# Side-chain swaps in a minibinder for a sigma-70 region 2 protein

The target is the RNA polymerase sigma-70 region 2 domain-containing protein from Flavivirga rizhaonensis.

Target sequence: MNNKIFSNKELMERVKRSDHKAYKLLYERLWESLYIKAFSMLGDKDLAKDVIQDIWISLWEGRSEIKNDNIEGYLMNAVRFKVYNEFRNLKYQNYLLS

Starting binder: MEKKFKSEEEKEEASKFLKKAAEFAKEAEEKGITSLAQFLSEELNEFADYVELITELLDYPNELSDEDKEIVEDLISFIEKFPQ

Computed backbone of the complex, before any changes:
């Protein structure tokens, strides 16, 4: 599949129909920007990798239920929520004790 | 390792954004918004910015007023009502 022929919206429509090649291509286009955002928030390379892996797994598993036409924005927002979950489990106890 | 705001202006800006997030969450509850997918789909992009702010503020527990601490706790409770 030629990477430059299809928009991200078109790739996501194919992903909704379980197209593994479209999923791989979408991942290849977007993973680095998502990783950079996750790392900027977490400061930890291994945690950022885990967040990105979870996001892409969740995208595939929930693909038929996603209504958002802006997949780039959807995934960037998902990064913020996943990082919140990581930090809540690590930091909220200390926050409450202050 | 707790963080401190660099200036009073930075502290005031964070407090203003927290109050906006609280108003947004109250409106979302009144509208019956009940899913993360609904949050991510449209008018809720702004709330992802608020979630990012809450995440950062967990490192600033002694820099927030009692009122702002309560807002953070209420927002965390609001976020956790939604299945992931």
């Amino acid at each position: 599949m030629n990477n430059k022929i299809f928009s991200n919206k078109e790739l996501m429509e194919r992903v909704k129909r379980s197209d593994h090649k479209a999923y791989k291509l979408l991942y290849e286009r977007l993973w680095e920007s998502l990783y950079i955002k996750a790392f900027s928030m977490l400061g930890d390379k291994d945690l950022a990798k885990d967040v990105i892996q979870d996001i892409w797994i969740s995208l595939w598993e929930g693909r038929s239920e996603i209504k958002n036409d802006n997949i780039e924005g959807y995934l960037m927002n998902a990064v913020r929520f996943k990082v919140y979950n990581e930090f809540r489990n690590l930091k909220y106890q200390n926050y409450l004790l202050s | 390792m707790e963080k401190k705001f660099k200036s009073e202006e930075e502290k005031e800006e964070a407090s203003k954004f927290l109050k906006k997030a609280a108003e947004f969450a109250k409106e979302a509850e009144e509208k019956g918004i009940t899913s993360l997918a609904q949050f991510l789909s449209e008018e809720l992009n702004e709330f992802a910015d608020y979630v990012e702010l809450i995440t950062e503020l967990l490192d600033y527990p002694n820099e927030l007023s009692d009122e702002d601490k309560e807002i953070v706790e209420d927002l965390i409770s609001f976020i956790e009502k939604f299945p992931q």

Every structure and outcome here is a computed prediction, and none has been confirmed by experiment.

## 1. E80S

The starting binder is our first reference. Its Glu80, in helix 3, hydrogen-bonds to the target's Tyr84 and forms a salt bridge with Arg88. What does E80S do to the predicted strength of the complex?

Result: It weakens it. Serine hydrogen-bonds to Arg88 but loses the salt bridge and the Tyr84 bond. Binder Phe39 gains contact with target Phe81, apparently too little to make up for the missing carboxylate.

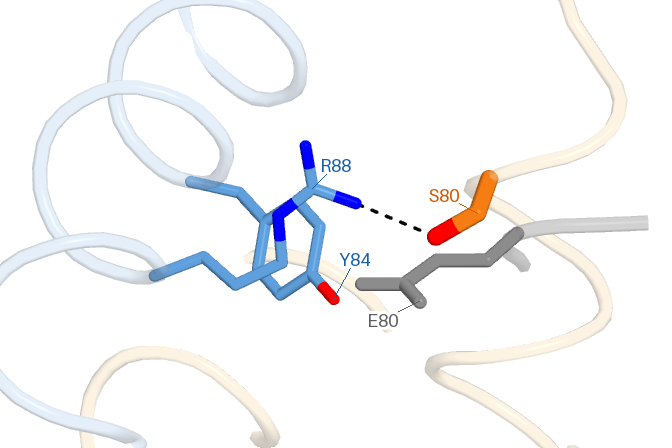
E80S near target Tyr84 and Arg88, with the old side chain gray, the new one orange and the target's residues blue. In every panel, a dashed line is a polar contact in that particular model; some don't hold up in repeat predictions, and the text doesn't count them.

## 2. V72P

Binder Val72, in helix 3, rests against the target's Tyr95. How does V72P change predicted binding?

Result: It erodes binding badly, leaving no reliable placement on the target. Proline lacks the backbone NH that helices use for hydrogen bonding, so it probably distorts helix 3.

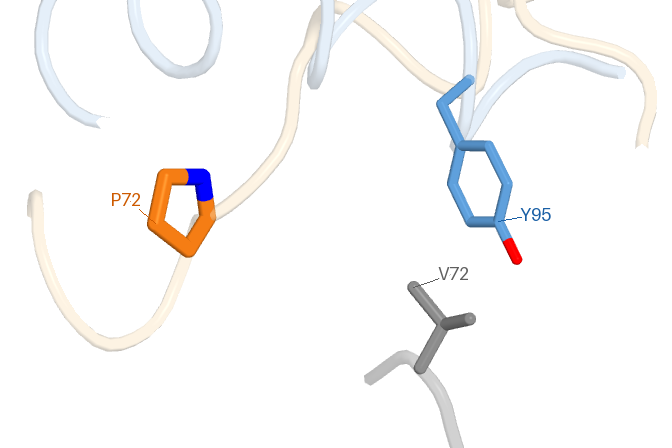
V72P laid onto the reference pose, beside target Tyr95.

## 3. K69L

Lys69, also in binder helix 3, only grazes the target's Tyr95 and Ser98. What would you expect from K69L?

Result: Expect much weaker binding. The mutant's position on the target becomes uncertain. Such light contacts don't explain the loss, though a charged residue may suit this edge better than a greasy one.

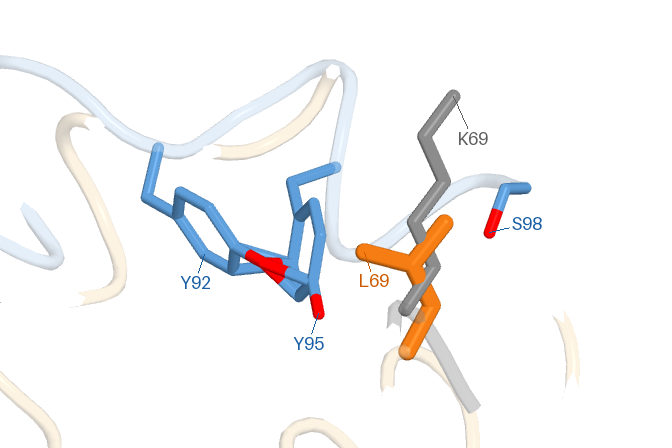
K69L with target Tyr92, Tyr95 and Ser98.

## 4. E80P

Binder Glu80 links to the target's Tyr84 and Arg88. True or false: E80P and the reference are predicted to bind about equally?

Result: False; the mutant fares far worse, with no dependable docking arrangement. Proline removes the carboxylate, as serine does, and probably strains the helix too.

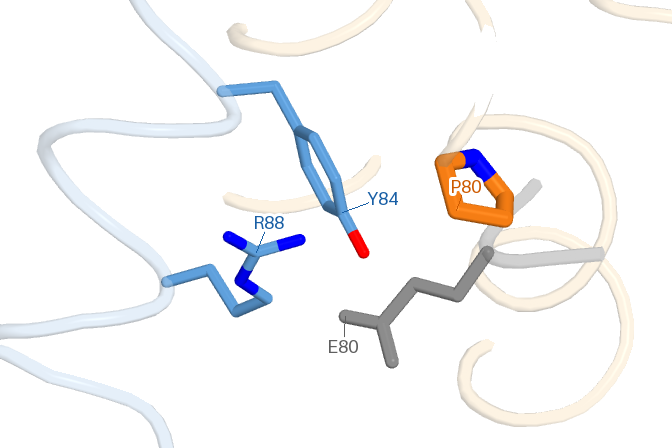
E80P overlaid on the reference pose, with target Tyr84 and Arg88.

## 5. D59G

Asp59, in binder helix 2, lies against the target's Lys91 and forms a salt bridge with it. What does D59G do to the modelled complex?

Result: It weakens it greatly, and no convincing binding mode emerges. Glycine gives up the charge pair and makes the backbone more flexible; either could be responsible.

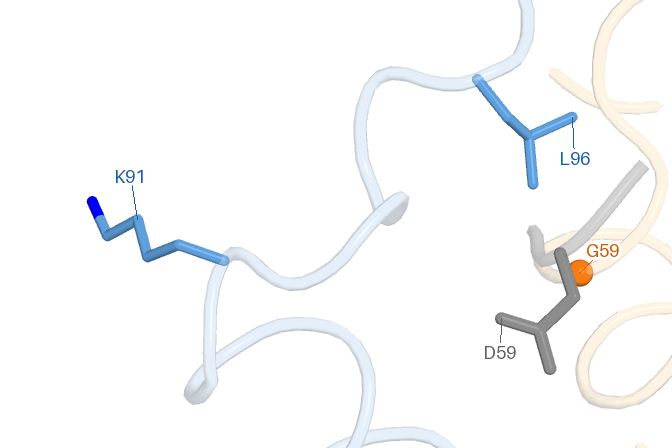
D59G with target Lys91 and Leu96.

## 6. K69Y

Binder Lys69 sits at the fringe of the target's Tyr95 and Ser98. How does K69Y alter computed binding?

Result: It erodes binding severely, again without a trustworthy placement. Leucine and tyrosine both remove a flexible, positive side chain, which suggests lysine matters in some way its target contacts don't reveal.

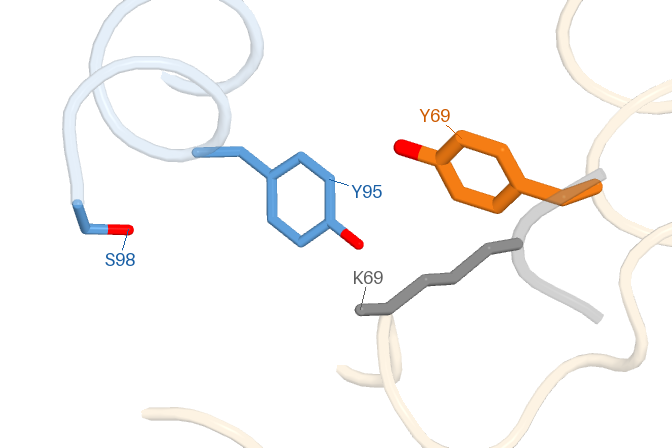
K69Y beside target Tyr95 and Ser98.

## 7. S41E

Ser41, in binder helix 2, just brushes Asn68 in a target loop. What would you expect from S41E?

Result: Expect much stronger binding. Glutamate settles against Asn68, while binder Leu64 loses its firm contact with target Tyr95. The longer polar side chain probably bridges a gap that serine cannot. This mutant becomes the reference.

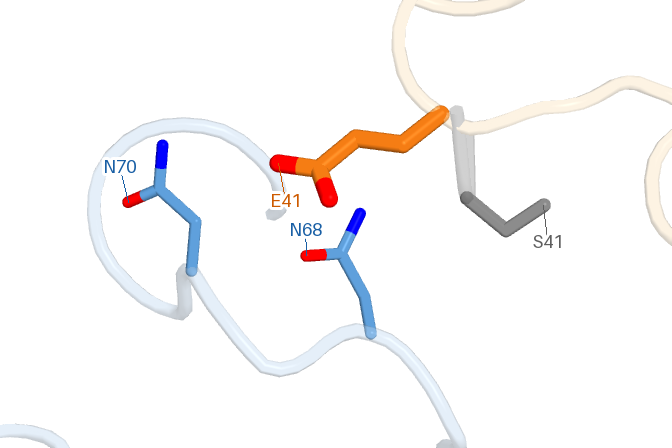
S41E with target Asn68 and Asn70.

## 8. N45H

Asn45, in binder helix 2, hydrogen-bonds to the target's Asn77. True or false: N45H and the reference bind about equally in the prediction?

Result: True. Histidine also hydrogen-bonds to Asn77, so either polar side chain seems able to do the job. The reference keeps Asn45.

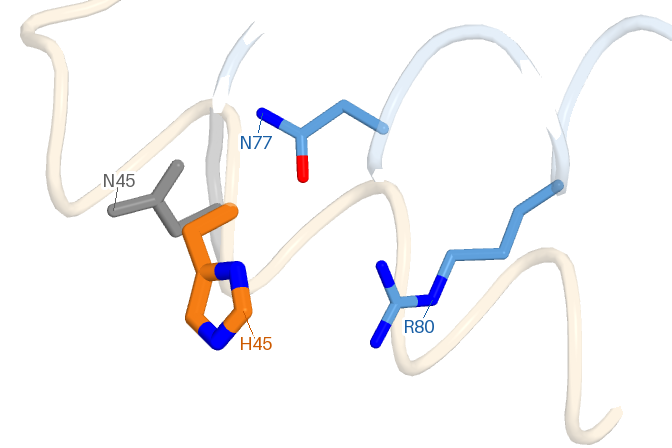
N45H with target Asn77 and Arg80.

## 9. L58Q

Leu58, in binder helix 2, nestles against the target's Phe87 and Tyr95. What does L58Q do to the complex's predicted strength?

Result: It weakens it sharply, and the binder finds no well-defined seat. A polar amide is probably a poor substitute for leucine among these aromatic rings.

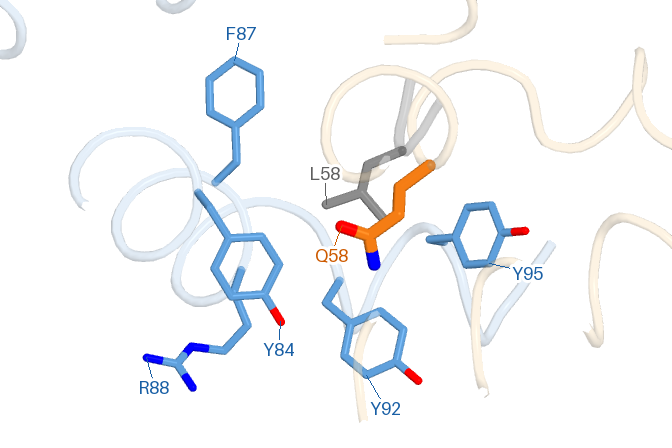
L58Q laid onto the reference pose, among target Tyr84, Phe87, Arg88, Tyr92 and Tyr95.

## 10. L64V

Leu64, in a binder loop, now only skims the target's Tyr95. How does L64V change modelled binding?

Result: It erodes binding heavily, and the docking becomes unreliable. The faint contact doesn't account for this. Valine branches right next to the backbone and may disturb the loop's shape.

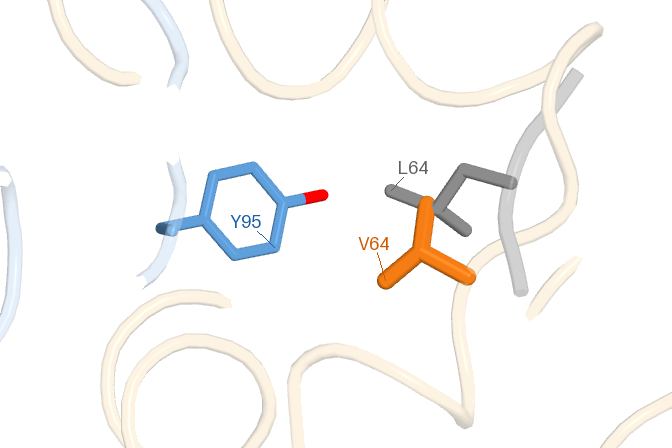
L64V near target Tyr95.

## 11. E41N

Binder Glu41 leans on the target's Asn68. What would you expect from E41N?

Result: Expect much weaker binding. Asparagine hydrogen-bonds to the backbone of target Glu65, Lys67 and Asn68 and touches Lys67. Binder Leu40 gains contacts with target Asn68, Tyr74 and Asn77, but binder Leu44 leaves target Phe81. Extra hydrogen bonds are no guarantee of improvement: like serine, asparagine may lack the reach or charge that suits this spot.

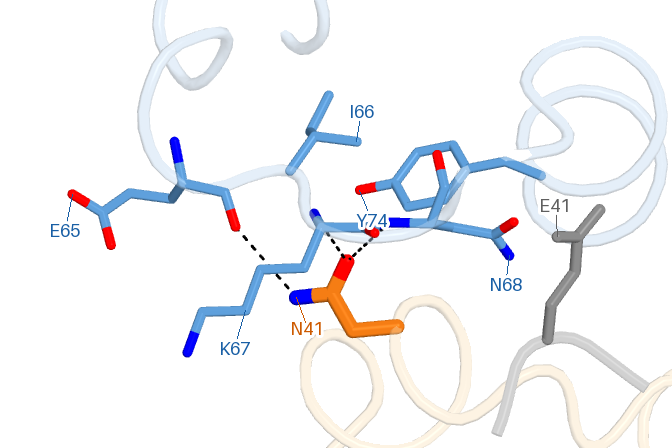
E41N with target Glu65, Ile66, Lys67, Asn68 and Tyr74, the old binder laid onto the new pose.

## 12. I79E

Ile79, in binder helix 3, sits against the target's Tyr84. True or false: I79E leaves predicted binding about the same?

Result: False; the mutant does far worse and cannot be placed with confidence. Pressing a charge against the ring probably costs both hydrophobic contact and the water that glutamate prefers.

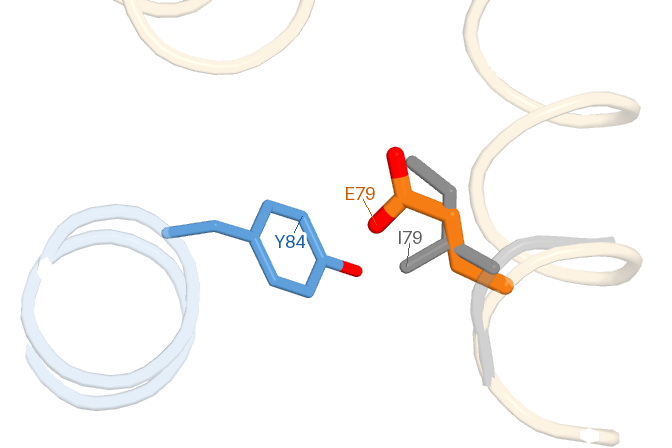
I79E overlaid on the reference pose, beside target Tyr84.

## 13. L44G

Leu44, in binder helix 2, contacts the target's Phe81. What does L44G do to the computed strength of the complex?

Result: It weakens it greatly. Glycine makes no consistent contact with the target. Losing the side chain likely uncovers hydrophobic surface, and glycine may also loosen the helix.

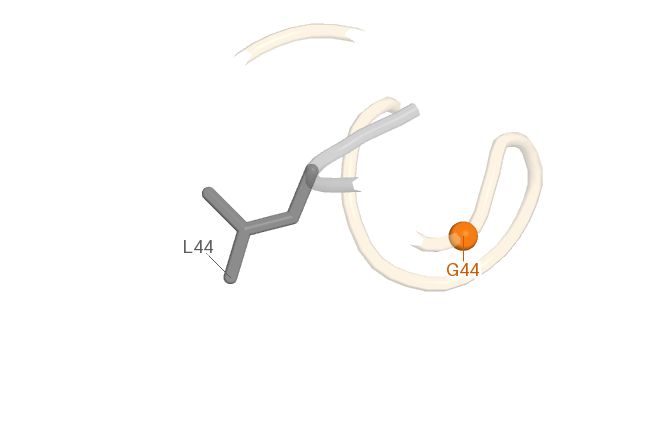
L44G, with the old binder laid onto the new pose and no target residue close enough to draw.

## 14. N62T

Asn62, in a binder loop, has only a glancing contact with the target's Ser98. How does N62T affect predicted binding?

Result: It leaves binding essentially as is. Threonine has no lasting target contact, which suggests the original one contributes little. Asn62 stays in the reference.

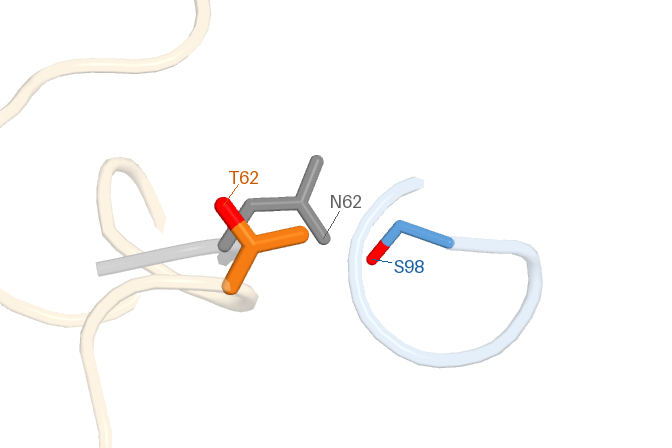
N62T near target Ser98.

## 15. L64I

Binder Leu64 is at the margin of the target's Tyr95. What would you expect from L64I?

Result: Expect much weaker binding, with no clear docking position. Isoleucine matches leucine in size but branches like valine. Side-chain shape within the binder's loop may therefore matter more here than target contact.

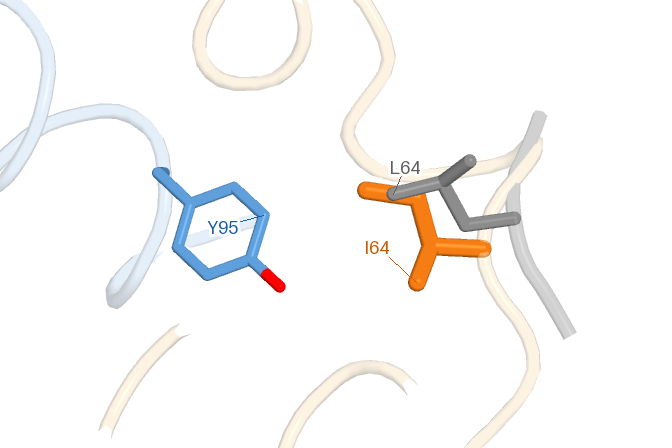
L64I near target Tyr95.

## 16. E80D

Binder Glu80 still engages the target's Tyr84 and Arg88. True or false: E80D and the reference are modelled to bind about equally?

Result: False; the mutant does better and becomes the reference. Aspartate keeps the hydrogen bond and salt bridge. Binder Thr55 gains contact with target Tyr84, and binder Glu73 with target Leu96. Unlike serine and proline, aspartate preserves the charge, and its shorter reach may draw the surfaces closer.

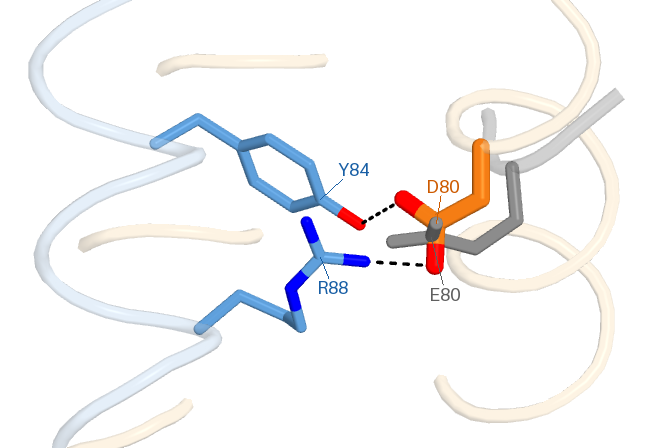
E80D with target Tyr84 and Arg88.

## 17. F47R

Phe47, in binder helix 2, meets the target's Phe81. What does F47R do to the predicted complex?

Result: It weakens it drastically, leaving the binder's placement in doubt. Trading a contact between two nonpolar rings for a charged side chain probably spoils this hydrophobic patch.

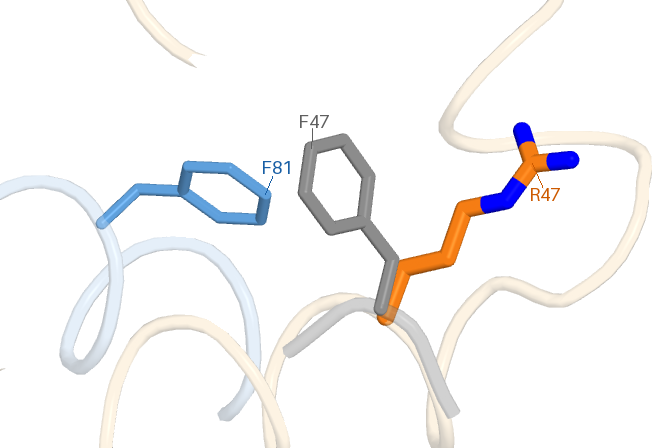
F47R laid onto the reference pose, beside target Phe81.

## 18. A48I

Ala48, in binder helix 2, touches the target's Asn77 and Arg80. How does A48I change computed binding?

Result: It boosts binding, and the swap is kept. Isoleucine retains both contacts and reaches Phe81, plausibly filling space that alanine leaves empty. The binder also shifts, so other changes may contribute. Its Leu36 gains target Tyr74 and Ala78, and its Ala37 gains target Glu65. Binder Glu52 loses its salt bridge to target Lys37 and its packing against Met41 and Arg80.

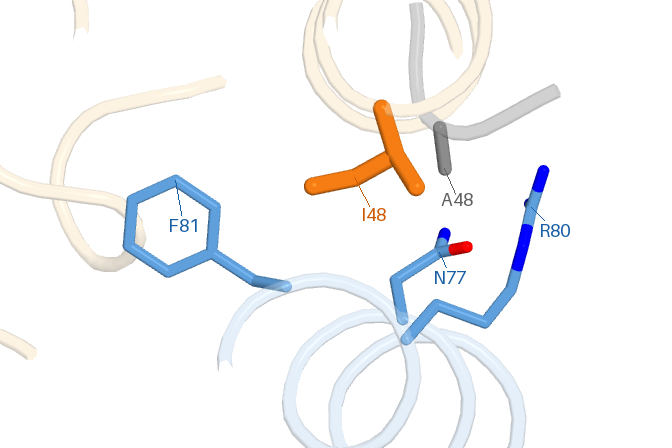
A48I with target Asn77, Arg80 and Phe81.

## What this target wants

The best design is S41E/A48I/E80D. It is predicted to bind far better than the start, with a confidently modelled interface.

Final binder: MEKKFKSEEEKEEASKFLKKAAEFAKEAEEKGITSLAQFLEEELNEFIDYVELITELLDYPNELSDEDKEIVEDLISFIDKFPQ

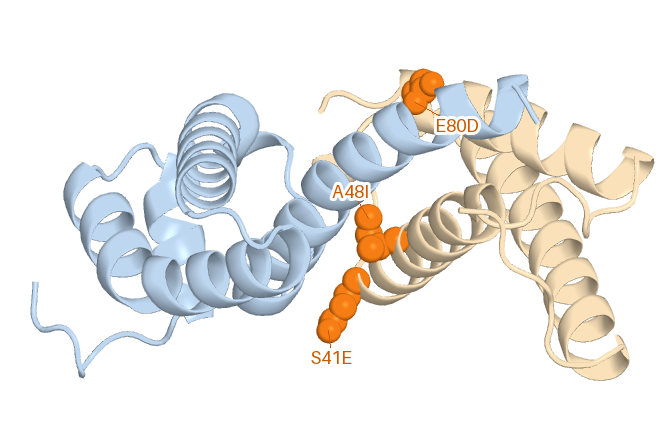
The final complex, with the target pale blue, the binder pale orange and the side chains that differ from the start as orange spheres.

The predictions favor nonpolar side chains along the target's aromatic helical face. In the final design, binder Leu36, Phe47, Ile48, Val51, Ile79 and Phe82 surround target Phe81. Binder Leu44 meets target Tyr74 and Asn77, while binder Leu58 lies against target Tyr92 and Tyr95.

Around that core, the predictions favor acidic partners for the target's basic residues. Binder Asp59 pairs with target Lys91, and binder Asp80 with target Arg88, where aspartate outdoes glutamate. Binder Asp49 and Glu52 pair with target Arg80, though neither is swapped here. Glutamate is the best residue tried at binder position 41, where it ends up touching target Asn68 and hydrogen-bonding to Asn70. Position 45 accepts asparagine or histidine as a partner for target Asn77.

The predictions disfavor proline or glycine at the helical sites tried, polar or charged replacements for Phe47, Leu58 and Ile79, and loss of the charge at binder positions 59 and 80. They also favor leaving binder Leu64 and Lys69 alone, since slight contact with the target does not make a residue safe to swap.